The target is a hemin receptor from Burkholderiales, or possibly one domain of it: MDQQTITLVQDSWAKVIPIAPAAGALFYANLFEADPSLKALFKGDMTQQASKLMQMINAAVAKLDDLDSLVPVLQQLGQRHSTYGVQPAHYDTVGAALLKTIEQGLGPAFTPATKEAWASVYGLIASVMMAETNAKA

The starting binder is a 119-residue nanobody: QVQLQESGGGLVQAGGSLRLSCAASGTIFSPIVNGWYRQAPGKQREWVAGIFRTGKIVYADFVKGRFTISRDNAKNTVFLQMNSLKPEDTAVYYCNREYFGEDGASYPWGKGTQVTVSS

Predicted complex (target, then binder):
């Protein structure tokens, strides 16, 4: 992954951090709007789930320049999601919801270059998570 | 310089209602999101509700259904209508606005407005 992509994601994510609780809530609103059936996979306090999601994204974004340390974490997470019934097609829906959330949270700062950078980073993350799921299946 | 002023708090019985206001003054920018936060004694400040520039509204799980955020862009004012108040809603309520300026600065926090809900 090139440095320009890493910088674009890290710089734009820094703008989302101050609004992380609102952004997390927005993500789930966008996700369930795109696919209401996904609601069944999420139980309990959605505010806490949104906080955990934002913390996980923040940790992954901070480690984009050290993928060797990130890959094992993503592989373990992929195994858990498979256990919860998360399917490969769900990763596409999640990615679209995430990009929409970042677009809404950044407004004018969401340039085409920033969008492309986020799509690449999410594509890498999802591919690592799904590779572990496929190997287990 | 932008300043935020919260008002509308007070003492209310459980089950009652209050309407909070957040007025902005000074040089005004169009925010990406307006938010309400609260802080009870001895606890960290927690997010309550947000309204994005796009008009999308989001709430923390604990307040959805009881509180309504709204805004009047002509008056640079954001509101929080709080219904069915509970003693656990007792806190100082703050508003905040994010606009992602050139230096990444956000608006400073105001003094907040006290909401006290008696049982």
């Amino acid at each position: 992954m090139d440095q320009q992509t890493i910088t674009l994601v890290q710089d734009s994510w820094a703008k989302v951090i101050p609004i992380a609780p609102a952004a997390g809530a927005l993500f789930y609103a966008n996700l369930f709007e795109a696919d209401p059936s996904l609601k069944a996979l999420f139980k309990g306090d959605m505010t806490q789930q949104a906080s955990k999601l934002m913390q996980m994204i923040n940790a992954a974004v901070a480690k984009l320049d050290d993928l060797d340390s990130l890959v094992p974490v993503l592989q373990q997470l992929g195994q858990r999601h498979s256990t919860y019934g998360v399917q490969p097609a769900h990763y596409d829906t999640v990615g679209a919801a995430l990009l929409k959330t970042i677009e809404q949270g950044l407004g004018p700062a969401f340039t085409p270059a920033t969008k492309e950078a986020w799509a690449s980073v999410y594509g890498l993350i999802a591919s690592v998570m799904m590779a572990e799921t496929n190997a287990k299946a | 310089q932008v300043q935020l002023q919260e008002s509308g708090g007070g003492l209310v019985q459980a089950g009652g209602s209050l309407r909070l206001s957040c007025a902005a003054s000074g040089t005004i920018f169009s925010p990406i999101v307006n938010g309400w936060y609260r802080q009870a004694p001895g606890k960290q400040r927690e997010w309550v509700a947000g309204i994005f520039r796009t008009g999308k509204i989001v709430y923390a799980d604990f307040v959805k259904g009881r509180f309504t955020i709204s805004r009047d862009n002509a008056k640079n004012t954001v509101f929080l209508q709080m219904n069915s108040l509970k003693p656990e809603d007792t806190a100082v309520y703050y508003c905040n606005r994010e606009y992602f300026g050139e230096d990444g600065a956000s608006y400073p926090w105001g003094k907040g407005t006290q909401v006290t809900v008696s049982s």

The site is largely helical, and residues are numbered sequentially along each chain, not by an antibody scheme. Binder W47, F52 and V58 cover a nonpolar patch formed by target P21, A22, A25 and L26. Around it, binder K56 pairs with target E33, and binder D61 meets the backbone of target M46 and T47. The binder's CDR loops also reach target K15, P18, I19 and the stretch from G105 to P108. All structures and binding outcomes here come from prediction rather than measurement.

The first step is R53->L in CDR2, and the binder is predicted to bind worse than the starting design. Arginine rests against target P108, which the shorter leucine only grazes, so reach may matter more here than hydrophobicity. The starting design remains the current lead.

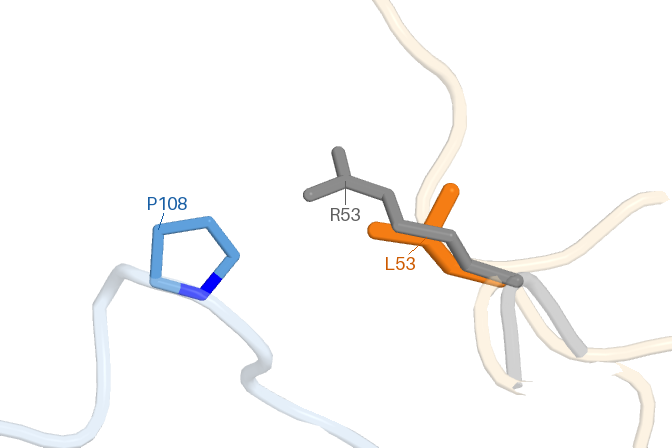
R53->L beside target P108, with the old side chain gray, the new one orange and the target blue. Only one of the repeated predictions is pictured each time, with dashes for its possible hydrogen bonds; the text goes by what most predictions agree on, which may be fewer bonds.

I32->T in CDR1 is favorable for predicted binding. Isoleucine simply leans on target G105, whereas threonine hydrogen-bonds to its backbone. Glycine leaves its backbone accessible, which plausibly suits a small polar partner. T32 is carried forward in the current lead.

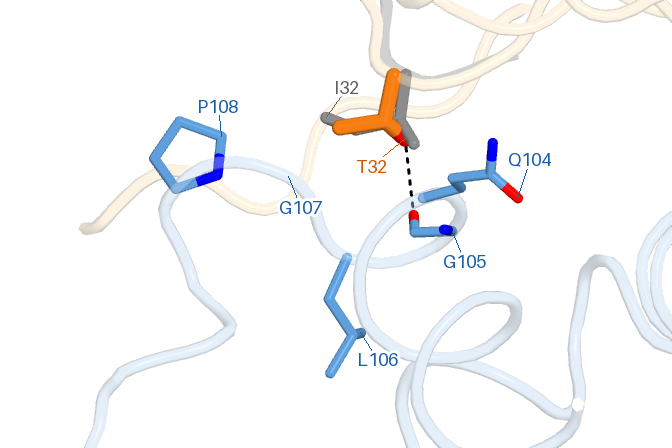
I32->T beside target residues Q104 to P108.

With F52->L in CDR2, the computed effect on binding is strongly unfavorable. The phenylalanine spans target A22, L26 and G105, and with leucine the binder can no longer be placed reliably. The broad ring probably bridges these two parts of the target in a way leucine cannot.

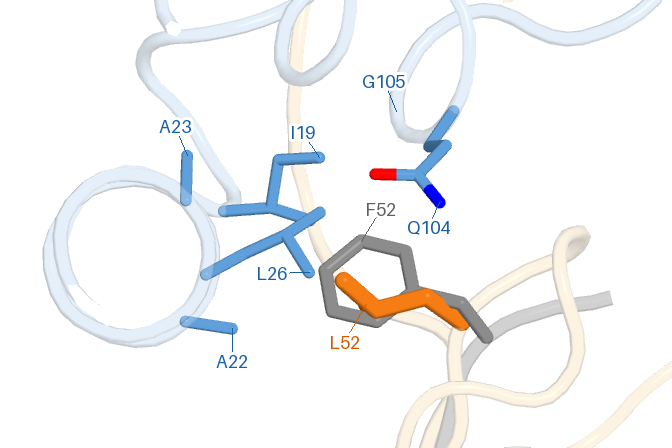
F52->L laid onto the earlier design's pose, near target A22, L26 and G105.

T32->N leaves predicted binding level with the current lead. Asparagine keeps the hydrogen bond to the backbone of target G105 and adds one to that of L106, while binder E98 gains contact with target P18. Either polar side chain seems acceptable, but the additions bring no clear benefit and T32 stays.

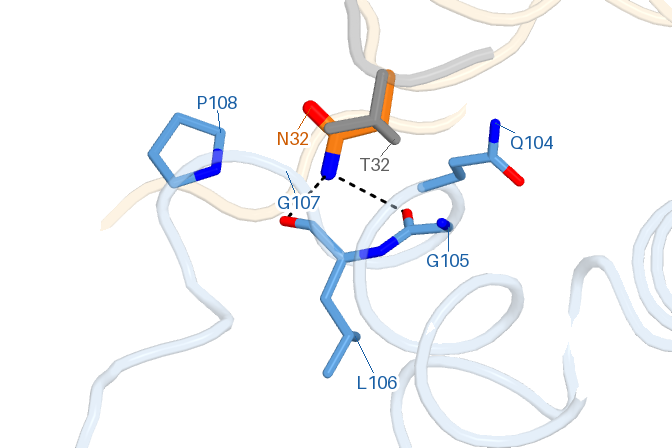
T32->N beside target G105, L106 and their neighbors.

As for F100->L in CDR3, the binder ends up with weaker modelled binding. Both side chains touch target K15 and L106, so the contacts do not explain the loss. F100 is retained.

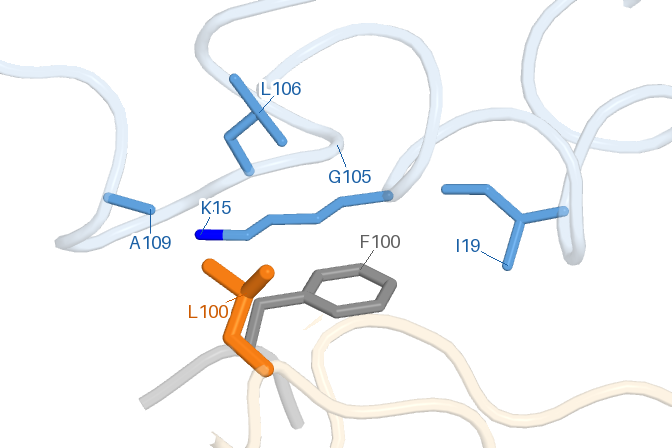
F100->L near target K15, L106 and A109.

K56->L in CDR2 is predicted to be very unfavorable for binding. Lysine does two jobs, laying its carbon chain against target L26 and forming a salt bridge with target E33. Leucine offers nonpolar surface without the charge, and the complex loses any dependable arrangement.

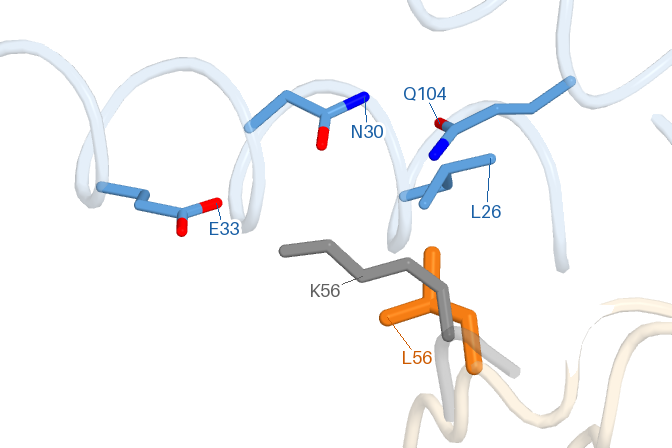
K56->L near target L26, N30 and E33.

For K56->G, the expected effect is a large loss of binding. Glycine removes both the chain that meets target L26 and the charge that meets E33, and the binder's placement is again uncertain. Both replacements lack the positive charge, which suggests that the salt bridge matters.

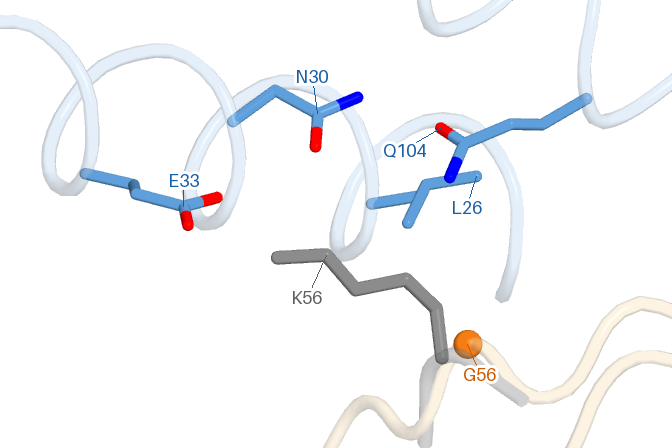
K56->G near target L26, N30 and E33.

V58->Y in CDR2 sends predicted binding far below the current lead. Valine fits against target A22, A25 and L26, while the tyrosine variant has no convincing bound position. Small alanines let the binder approach the helix closely, probably leaving too little room for a large ring.

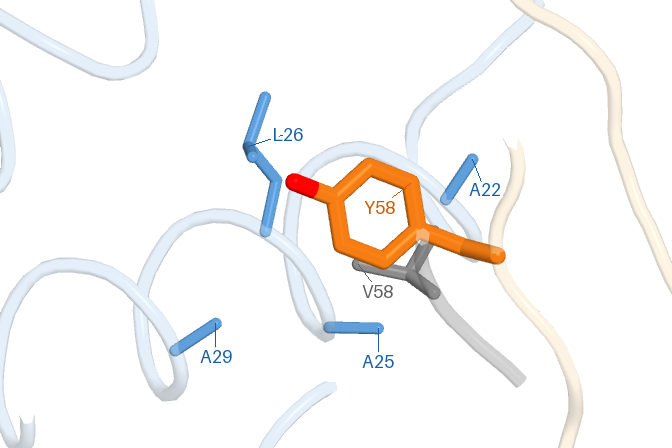
V58->Y facing target A22, A25, L26 and A29.

With F100->N, the binder is expected to bind about as well as before. Asparagine keeps contact with target L106 and trades K15 for A109. Since it is tolerated where leucine is not, hydrophobicity alone cannot describe this position, and a ring does not seem essential. The current lead keeps F100.

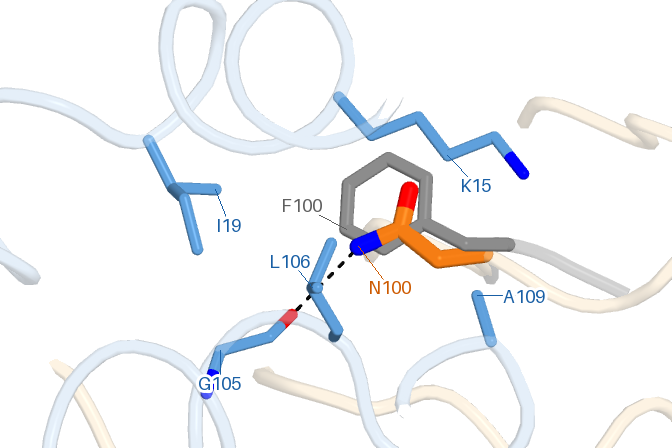
F100->N near target K15, L106 and A109.

R53->F is unfavorable for modelled binding. The ring lies against target Q104 and G107 instead of P108, and binder F100 picks up target G105. As with leucine, a nonpolar replacement gives up arginine's charge and its fit against the proline, and the new contacts apparently do not compensate.

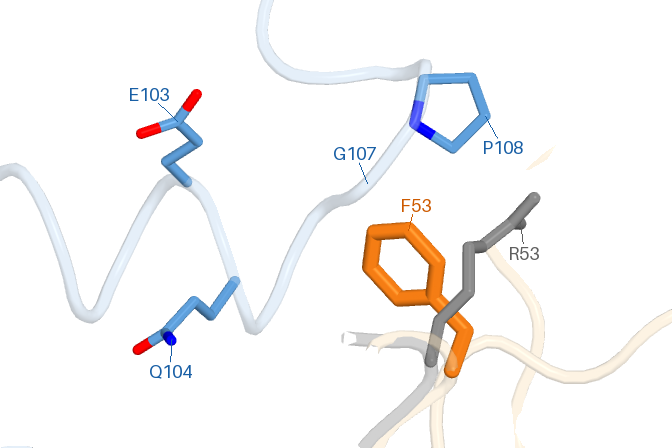
R53->F near target Q104, G107 and P108.

The prediction for T32->L is a steep drop in binding. Leucine touches target L106 but cannot supply the hydrogen bond to G105, and binder R53 loses target P108. Threonine and asparagine both fare better than isoleucine or leucine, suggesting that this stretch of target backbone prefers a compact polar neighbor.

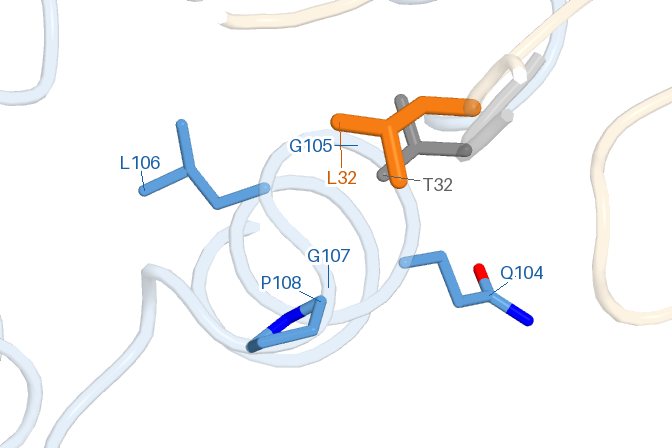
T32->L beside target G105, L106 and P108.

V33->M in CDR1 brings computed binding down relative to the current lead. Valine sits on target I19, whereas the longer methionine reaches A22 instead. Next door, binder T32 still touches target G105 but loses its hydrogen bond, so the extra length may disturb the seating of the loop.

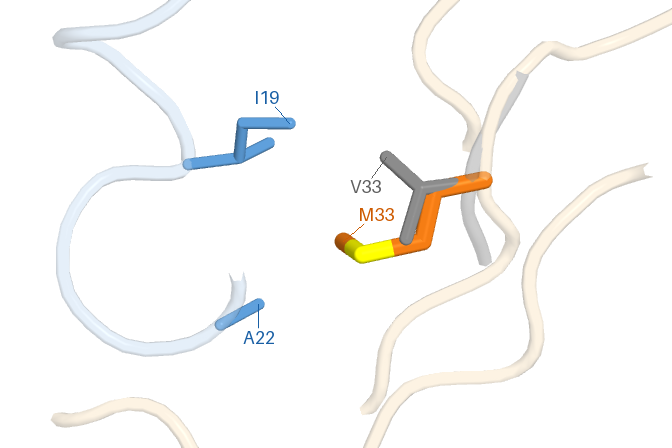
V33->M near target I19 and A22.

As for E98->F in CDR3, the binder is predicted to bind worse. In the current lead, glutamate contacts target I19, and phenylalanine covers both I19 and P18. A ring looks well matched to these nonpolar residues, so the contacts leave the decline unexplained.

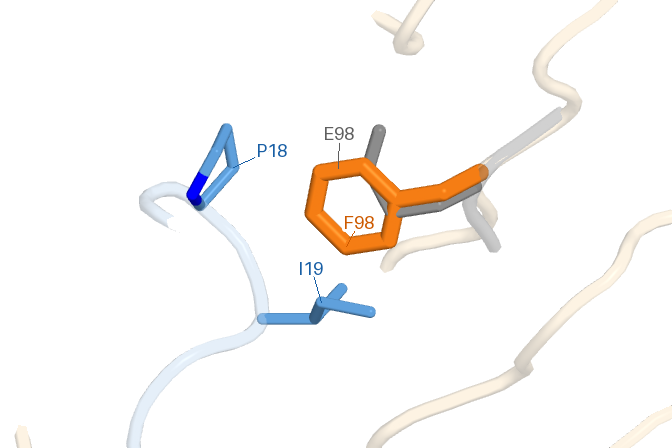
E98->F beside target P18 and I19.

A105->P in the binder's CDR3 is favorable for predicted binding. Alanine has no consistent partner, but proline rests on target K15. Binder Y107 also gains a hydrogen bond to the K15 backbone, and binder F100 extends to target P108 and A109. Proline restricts backbone motion and may hold CDR3 in a shape that suits the site.

The gain comes despite binder T32 losing its hydrogen bond to target G105 and binder R53 drawing back from target P108. The current lead now carries I32->T + A105->P.

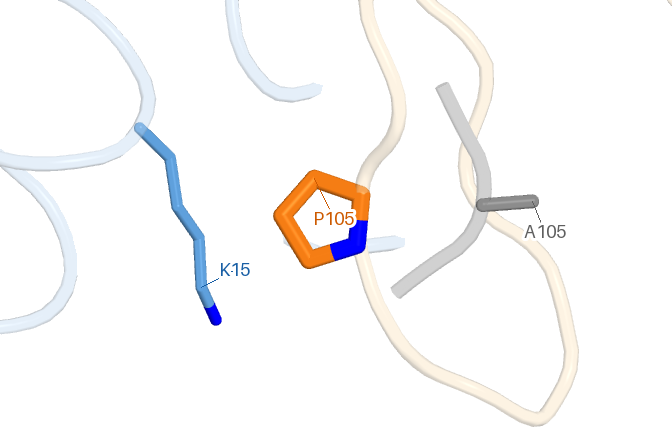
A105->P beside target K15, with the old binder laid onto the new pose.

For R53->K, the modelled effect on binding is strongly unfavorable. Arginine now only brushes target P108, and lysine makes no lasting contact. Elsewhere, binder F52 loses target G105, binder F100 loses target P108, and binder D61 loses its hydrogen bond to target M46. The charge is unchanged, so arginine's length or its flat guanidinium group may help position the binder indirectly.

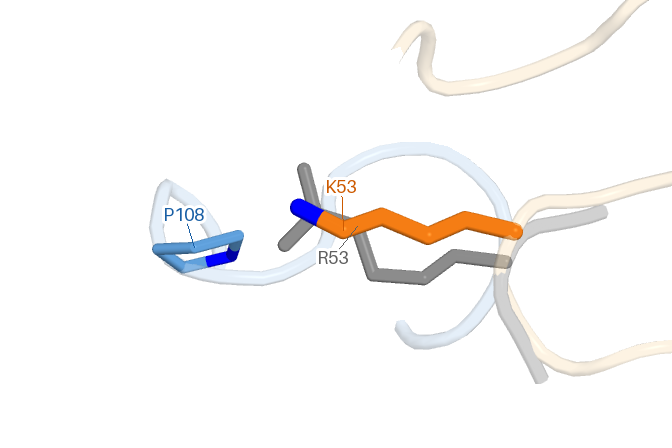
R53->K beside target P108.

P105->Q on the binder lowers predicted binding against the current lead. Glutamine does not keep the contact with target K15, binder F100 leaves target P108 and A109, and binder D61 no longer rests on target D45. Binder T32 and R53 recover their earlier contacts. This partial return to the old arrangement fits the idea that proline shapes the loop.

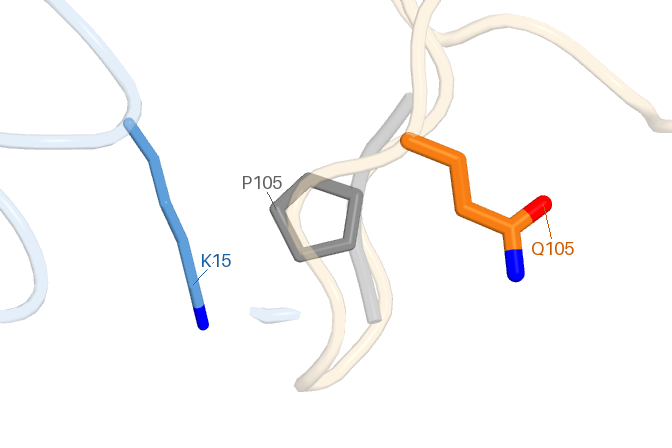
P105->Q beside target K15.

With P105->D, the binder ends up with far weaker predicted binding. Aspartate could in principle pair with target K15, yet it finds no stable partner. Binder Y107 loses its hydrogen bond to K15 and binder F100 loses target P108 and A109, although binder R53 regains P108. Loop shape seems to count for more here than a complementary charge.

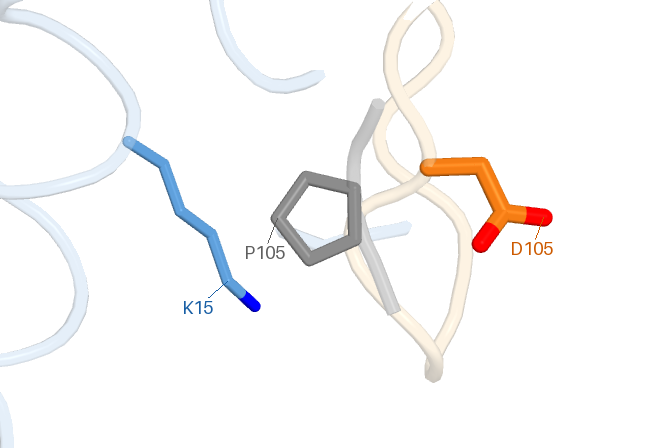
P105->D beside target K15.

E98->D is highly unfavorable for computed binding. Glutamate lies against target I19, and shortening it by one methylene leaves the binder without a well-defined position. With phenylalanine also doing worse, this spot may need glutamate's particular combination of reach and a polar, charged tip.

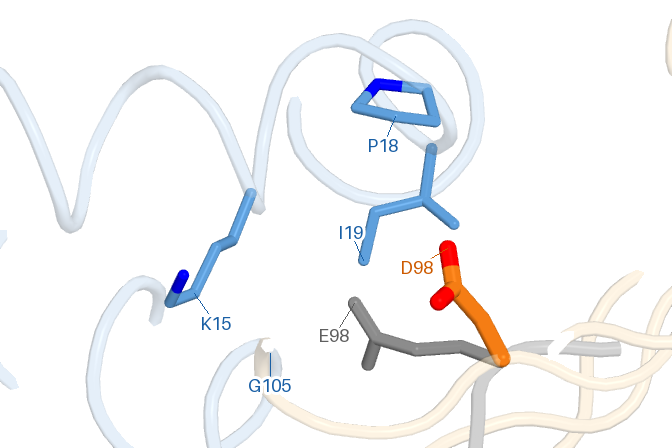
E98->D near target K15, P18, I19 and G105.

The best design overall carries I32->T + A105->P. Its interface is confidently modelled, and it is predicted to bind far better than the start: QVQLQESGGGLVQAGGSLRLSCAASGTIFSPTVNGWYRQAPGKQREWVAGIFRTGKIVYADFVKGRFTISRDNAKNTVFLQMNSLKPEDTAVYYCNREYFGEDGPSYPWGKGTQVTVSS

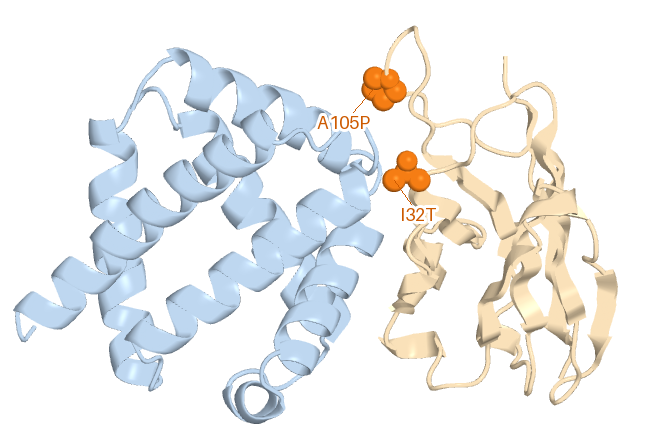
The final complex, with the target pale blue, the binder pale orange and the side chains that differ from the start as orange spheres.

Against this target, the predictions favor a close nonpolar fit over target P21, A22, A25 and L26, with an aromatic ring at binder position 52 and a compact valine at 58. At the edge of that patch, they favor binder K56 opposite target E33. Binder W47 and D61 also contribute contacts, although neither is tested by substitution.

Around target K15 to I19, the preferred binder residues are valine at 33, full-length glutamate at 98 and proline at 105, which appears to bring binder Y107 onto the target backbone. Near target G105 to A109, binder position 53 does best with arginine, and position 100 with phenylalanine or asparagine. Position 32 favors a small polar residue, though its hydrogen bond is absent from the final complex. The alternatives at 32 and 100 are compared only before the proline is added.

The predictions argue against extra bulk at binder positions 32, 33 and 58, leucine in place of either interface phenylalanine, and loss of the charge at 56. They also call for caution with swaps that look conservative, since R53->K and E98->D both preserve charge and both cause large losses in predicted binding.